# Side-chain swaps in a minibinder against human acetyl-CoA carboxylase 1

The starting design was an 85-residue minibinder that laid its third and fourth helices, and the loop between them, against the biotinyl-binding domain of human acetyl-CoA carboxylase 1.

Target sequence: FEKENDPSVMRSPSAGKLIQYIVEDGGHVFAGQCYAEIEVMKMVMTLTAVESGCIHYVKRPGAALDPGCVLAKMQ

Starting binder: SPLRPEHERIIRLLERAVEKYRDPKDAARAFRRVVRRAGTRYIPERLYRQLIHNVNVILSPDVPSEDIFRALRSLYRFAARHLRQ

Here is the predicted structure of the unmutated complex.
């Protein structure tokens, strides 16, 4: 099983495709801000940050996503 | 493609909001005012909702002033990218 949620690690909630980032790599995000859009079943879903900090992405726009896969880490 | 005049004006006003104020909360309020005045008449509805949502988070009472300018600059770049197409 995956480790319990770490608020500094941001994961995709579902399978889909990464459309784009609203905040660029290395940018600052406050908790509650929208930081990314993903496509799930042909609908756009907006992802919001759980924690504030500088965001560092590990996926590129266009990437296929599995549920729970890491998108970004805060620091 | 040539940048539409209304989008060019919105981009300049947003840039001014991010760059001209000393107080970061004043900058965020100015940014929000530009977005609201343009409305969904000139800003695509999905972009409008994203900009309003994020600037309202930045303006929340619990958000410290530190790093607000960084967050606003990111939001400006996102808006400008979409308006330039």
């Amino acid at each position: 099983f995956e480790k319990e949620n770490d608020p500094s690690v941001m994961r995709s909630p579902s399978a889909g495709k990464l459309i784009q980032y609203i905040v660029e790599d290395g940018g600052h995000v406050f908790a509650g801000q929208c930081y990314a859009e993903i496509e799930v079943m042909k609908m756009v879903m907006t992802l919001t940050a759980v924690e504030s900090g500088c965001i560092h992405y590990v996926k590129r726009p266009g990437a296929a996503l599995d549920p729970g896969c890491v998108l970004a880490k805060m620091q | 493609s040539p940048l539409r005049p209304e989008h060019e004006r919105i981009i300049r006003l947003l840039e001014r909001a991010v760059e001209k104020y000393r107080d970061p909360k004043d900058a965020a309020r100015a940014f929000r005012r530009v977005v609201r005045r343009a409305g969904t008449r000139y800003i695509p509805e999905r972009l409008y909702r994203q900009l309003i949502h994020n600037v309202n988070v930045i303006l929340s009472p619990d958000v410290p002033s530190e790093d607000i300018f960084r967050a606003l600059r990111s939001l400006y770049r996102f808006a400008a990218r979409h308006l330039r197409q």

From helix 3, Arg46 formed a salt bridge with target Glu37, while His53 and Asn54 hydrogen-bonded to the target backbone. Binder Ile58, Val63, Ile68 and Ala71 gathered around target Phe30. Along helix 4, Ser74 and Arg77 engaged target Glu24, and Phe78 lay against target Gln20 and Ile22.

All structures and effects described here were computed, not measured. Each mutant was built on and compared with the template, meaning the best design up to that point.

## Gln50Ile, Pro61Glu and Ile68Leu

With isoleucine in place of Gln50, glutamate in place of Pro61 and leucine in place of Ile68, predicted binding was stronger. Ile50 gave up a hydrogen bond to target Glu37 but packed against it and target Ile22. Glu61 reached target Phe30, which proline had not steadily touched, and Leu68 kept contact with that ring. Better packing may explain the gain, though no single swap can be credited. This mutant became the template.

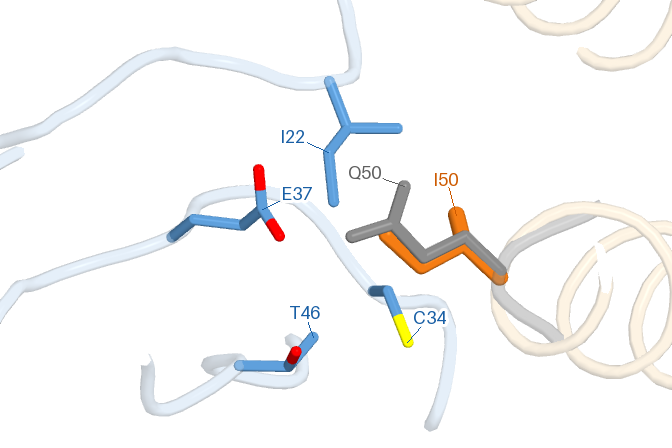
Gln50Ile near target Ile22, Cys34, Glu37 and Thr46, with the old side chain gray, the new one orange and target residues blue. Each close-up shows one of several predicted models, with close polar atoms joined by dashes; the discussion ignores those that don't recur across predictions.

## Asn54Asp

Aspartate in place of Asn54 left predicted binding essentially unchanged. Both side chains rested on target Gln33 and Cys34 and hydrogen-bonded to the latter's backbone, suggesting that shape mattered more than the added charge. The template kept asparagine.

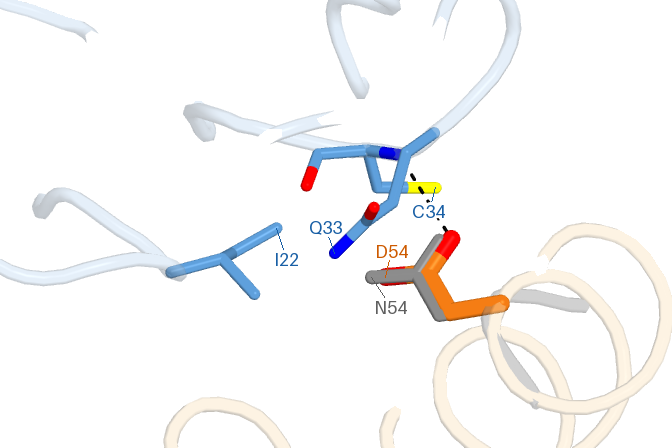
Asn54Asp beside target Ile22, Gln33 and Cys34.

## Asn54Arg, Arg70Asn and Ala71Gln

Arginine in place of Asn54, asparagine in place of Arg70 and glutamine in place of Ala71 were together computed to be highly unfavorable. The old residues had touched target His28, Phe30, Gln33 and Cys34, but the mutant could not be placed reliably. Crowding at binder positions 54 and 71 is plausible, though unproven. None of the swaps was kept.

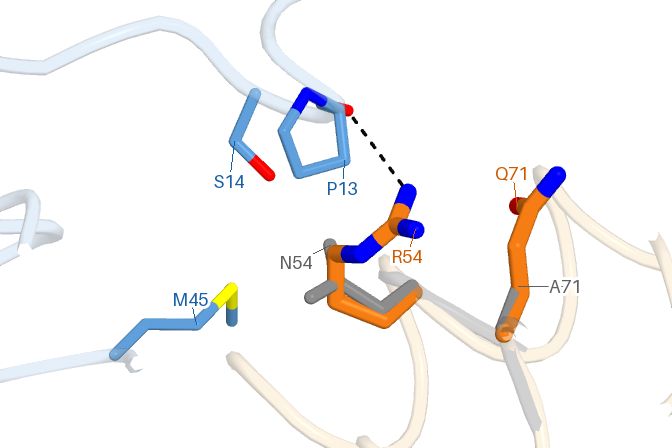
Asn54Arg and Ala71Gln near target Pro13, Ser14 and Met45, with the old binder laid onto the new pose.

## Val57Leu, Ile58Val and Arg70Phe

Leucine in place of Val57, valine in place of Ile58 and phenylalanine in place of Arg70 gave lower predicted affinity. Leu57 added contact with target Phe30, but the shorter Val58 only grazed that ring. Phe70 lay on target Glu24 and Gly27, whereas arginine had met target His28. Either lost contact could have contributed, and the template stood.

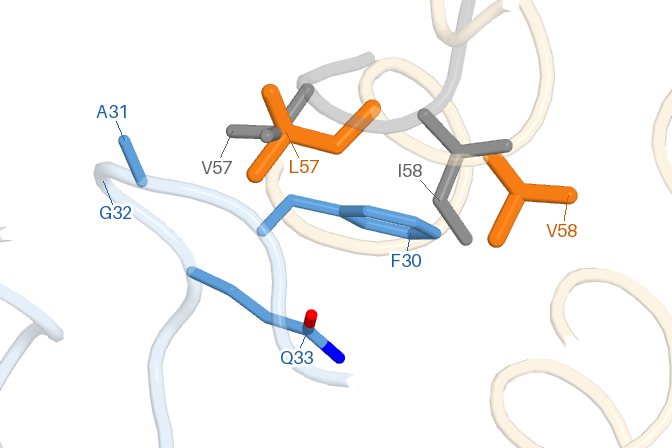
Val57Leu and Ile58Val with target Phe30, Ala31, Gly32 and Gln33.

## Asp67Tyr

The predicted effect of tyrosine in place of Asp67 was neutral. Tyrosine leaned on target His28 as aspartate had, so this contact apparently did not require a negative charge. Aspartate stayed.

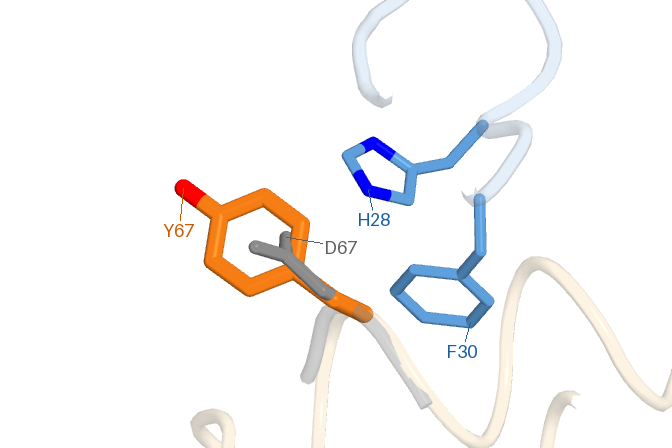
Asp67Tyr beside target His28 and Phe30.

## Val63Phe

Phenylalanine in place of Val63 sharply reduced predicted binding. Valine had nestled against target Phe30, whereas the mutant adopted a different pose in which Phe63 merely brushed target Met41. The ring was probably too bulky for the original arrangement, and the swap was dropped.

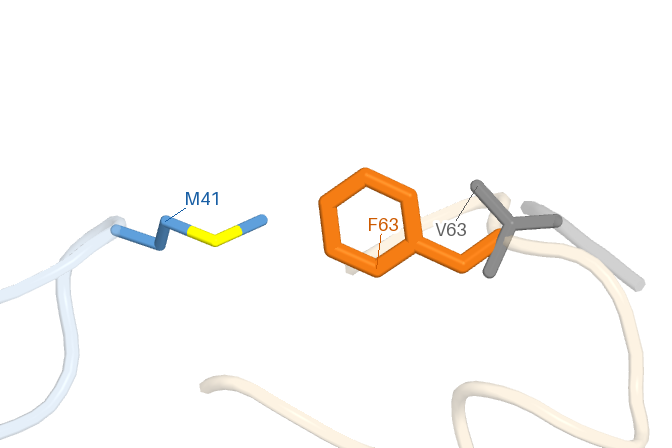
Val63Phe near target Met41, with the old binder superimposed on the new pose.

## Arg70Ser

With serine in place of Arg70, predicted affinity was about the same. Serine lost most of arginine's contact with target His28, which suggests that this contact contributed little. The template retained arginine.

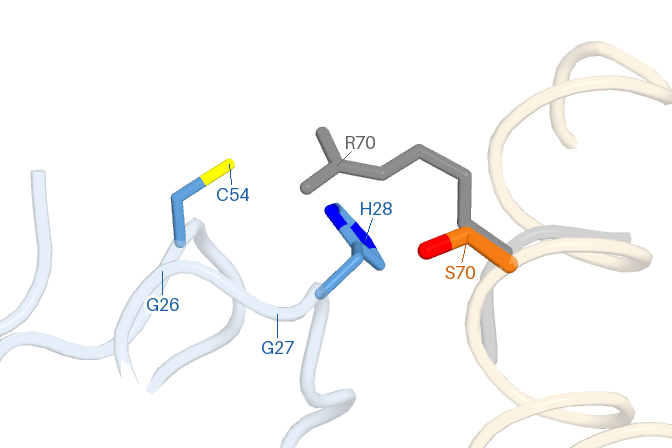
Arg70Ser with target Gly26, Gly27, His28 and Cys54.

## Ile52Leu, Glu61Ala and His82Gln

For leucine in place of Ile52, alanine in place of Glu61 and glutamine in place of His82, the predicted effect was negative. Neither residue at position 52 steadily touched the target, Ala61 still met target Phe30, and Gln82 preserved the hydrogen bond to target Gln20. These contacts did not explain the decline. The mutant was set aside.

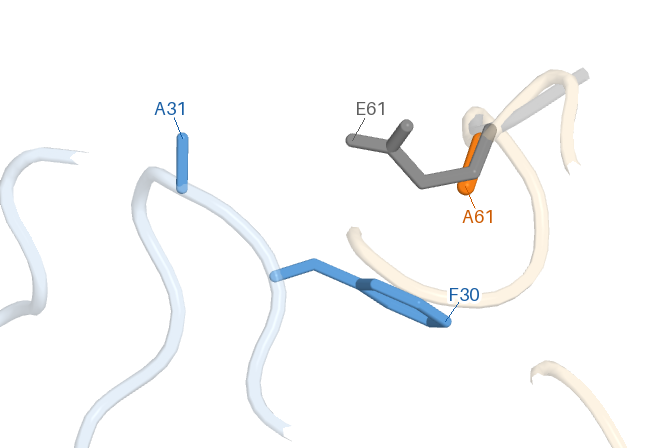
Glu61Ala beside target Phe30 and Ala31.

## Ile50Arg

Arginine in place of Ile50 made predicted binding much weaker. It kept contact with target Ile22 and even added a salt bridge to target Glu37 and a hydrogen bond to target Thr46. Elsewhere, however, binder Arg70, Phe78 and Arg81 lost contacts with target His28, Gln20 and Tyr21, respectively. Accommodating a long, charged side chain may have disturbed helix 4 and cost more than the new bonds returned. Isoleucine remained.

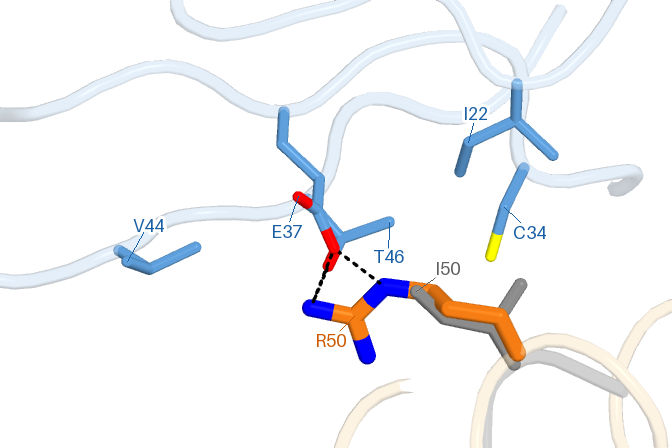
Ile50Arg among target Ile22, Cys34, Glu37, Val44 and Thr46.

## His82Met

Methionine in place of His82 improved predicted binding. Histidine had hydrogen-bonded to target Gln20, whereas methionine only skimmed it, and binder Phe78 lost its contact with the same residue. The contacts offered no clear reason for the gain. Met82 entered the template.

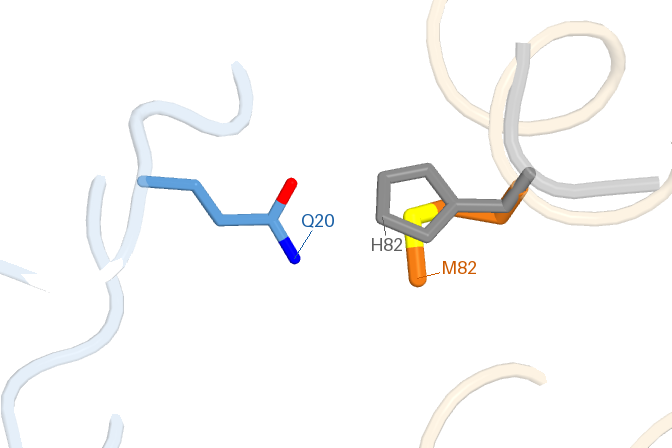
His82Met beside target Gln20.

## Phe78Ile

With isoleucine in place of Phe78, predicted affinity was far lower. Isoleucine still touched target Ile22 and also reached target Val23, but binder Ser74 lost its hydrogen bond to target Glu24, and binder Asp67 parted from target His28. The flat aromatic ring may have seated helix 4 better than a branched side chain could. Phenylalanine was retained.

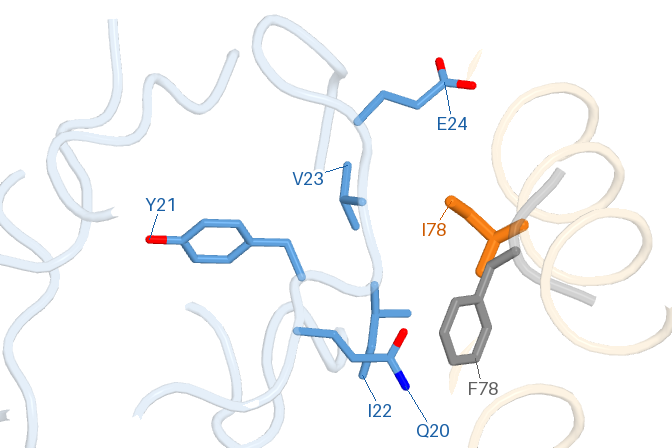
Phe78Ile along target residues Gln20 to Glu24.

## Val63Ala

Alanine in place of Val63 was computed to be slightly favorable. Both residues contacted target Phe30. Given the result with phenylalanine, space here seemed limited, and a methyl group may have fitted a little more easily. Ala63 was carried forward.

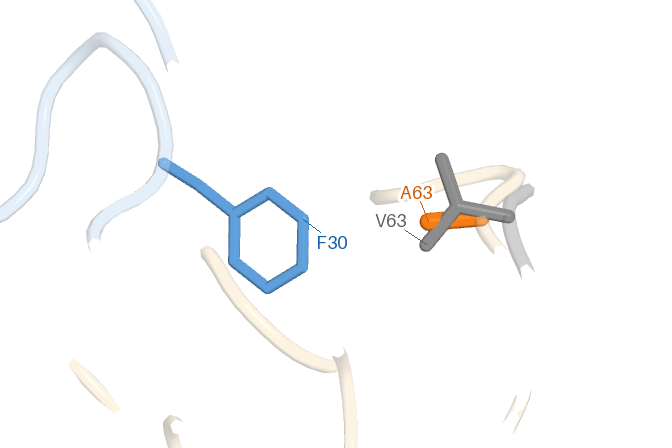
Val63Ala beside target Phe30.

## Ser74Asn

Predicted binding held about level with asparagine in place of Ser74. Serine had hydrogen-bonded to target Glu24, while asparagine bonded to the target backbone at Ile22 and Glu24 and touched Val23 between them. The two polar arrangements appeared interchangeable, and serine stayed.

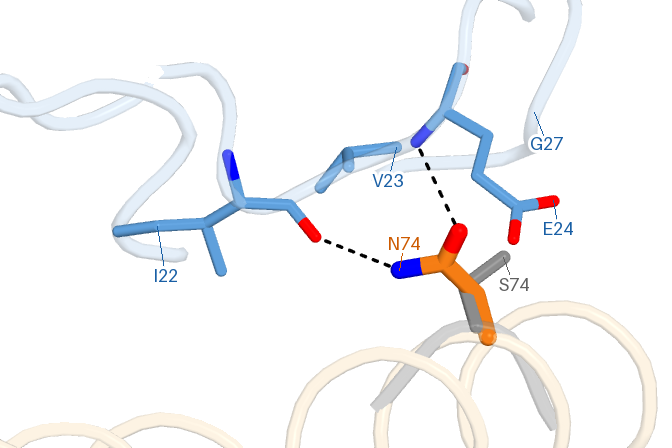
Ser74Asn with target Ile22, Val23, Glu24 and Gly27.

## Met82Asn

Asparagine in place of Met82 had little predicted effect. A hydrogen bond to target Gln20 replaced methionine's packing there. Since histidine had also made such a bond, neither hydrogen bonding nor hydrophobicity alone accounted for the preferences at this position. The template kept methionine.

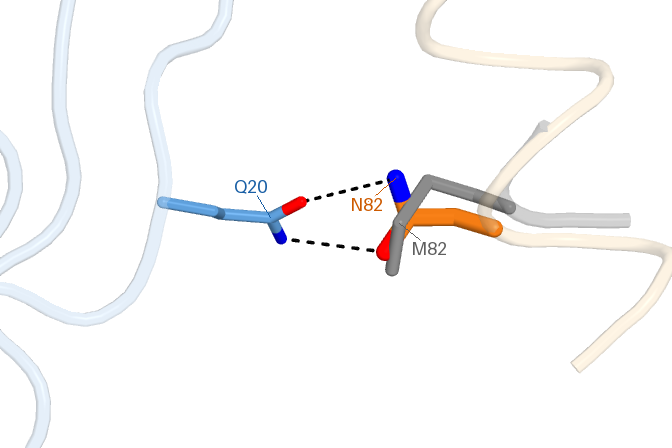
Met82Asn beside target Gln20.

## Ala63Phe

The predicted effect of phenylalanine in place of Ala63 was strongly negative. Alanine had sat against target Phe30, but phenylalanine found no stable partner and the binder again changed pose. This supported the inference that the site lacked room for a ring, and the swap was rejected.

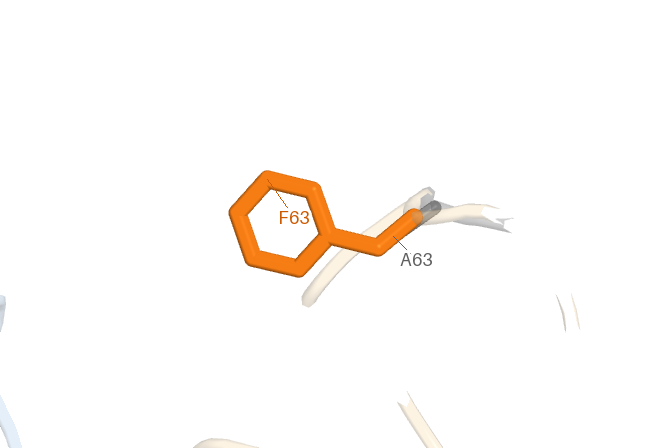
Ala63Phe, with the old binder overlaid on the new pose and no target residue near enough to draw.

## The resulting design and what the target wants

The best design was the Val63Ala mutant, which also carried Ile50, Glu61, Leu68 and Met82. Its predicted binding was far stronger than that of the starting design, and its interface was modelled with confidence.

Final binder: SPLRPEHERIIRLLERAVEKYRDPKDAARAFRRVVRRAGTRYIPERLYRILIHNVNVILSEDAPSEDLFRALRSLYRFAARMLRQ

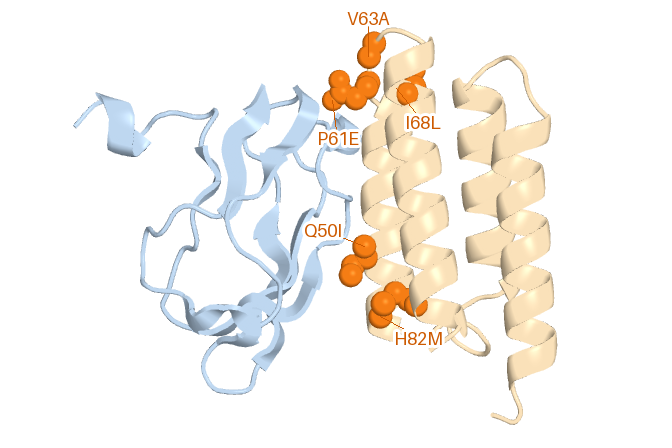
The final complex, with the target pale blue, the binder pale orange and side chains that differ from the start as orange spheres.

The predictions favored a close, mostly nonpolar fit around target Phe30, supplied by binder Ile58, Glu61, Leu68, Ala71 and a small residue at 63, with alanine slightly ahead of valine. Against target Ile22, they preferred isoleucine to arginine at binder position 50 and phenylalanine to isoleucine at 78.

Polar contacts completed the modelled interface. Binder Arg46 and Arg77 paired with target Glu37 and Glu24, and binder His53 bonded to the target backbone, although these positions were never varied. Compact hydrogen-bonding residues suited binder positions 54 and 74. Positions 67 and 70 tolerated the single swaps tried, and 82 did similarly well with methionine or asparagine.

The predictions argued most clearly against a bulky ring at binder position 63, arginine at 50 and isoleucine at 78, even though the last two made new contacts of their own.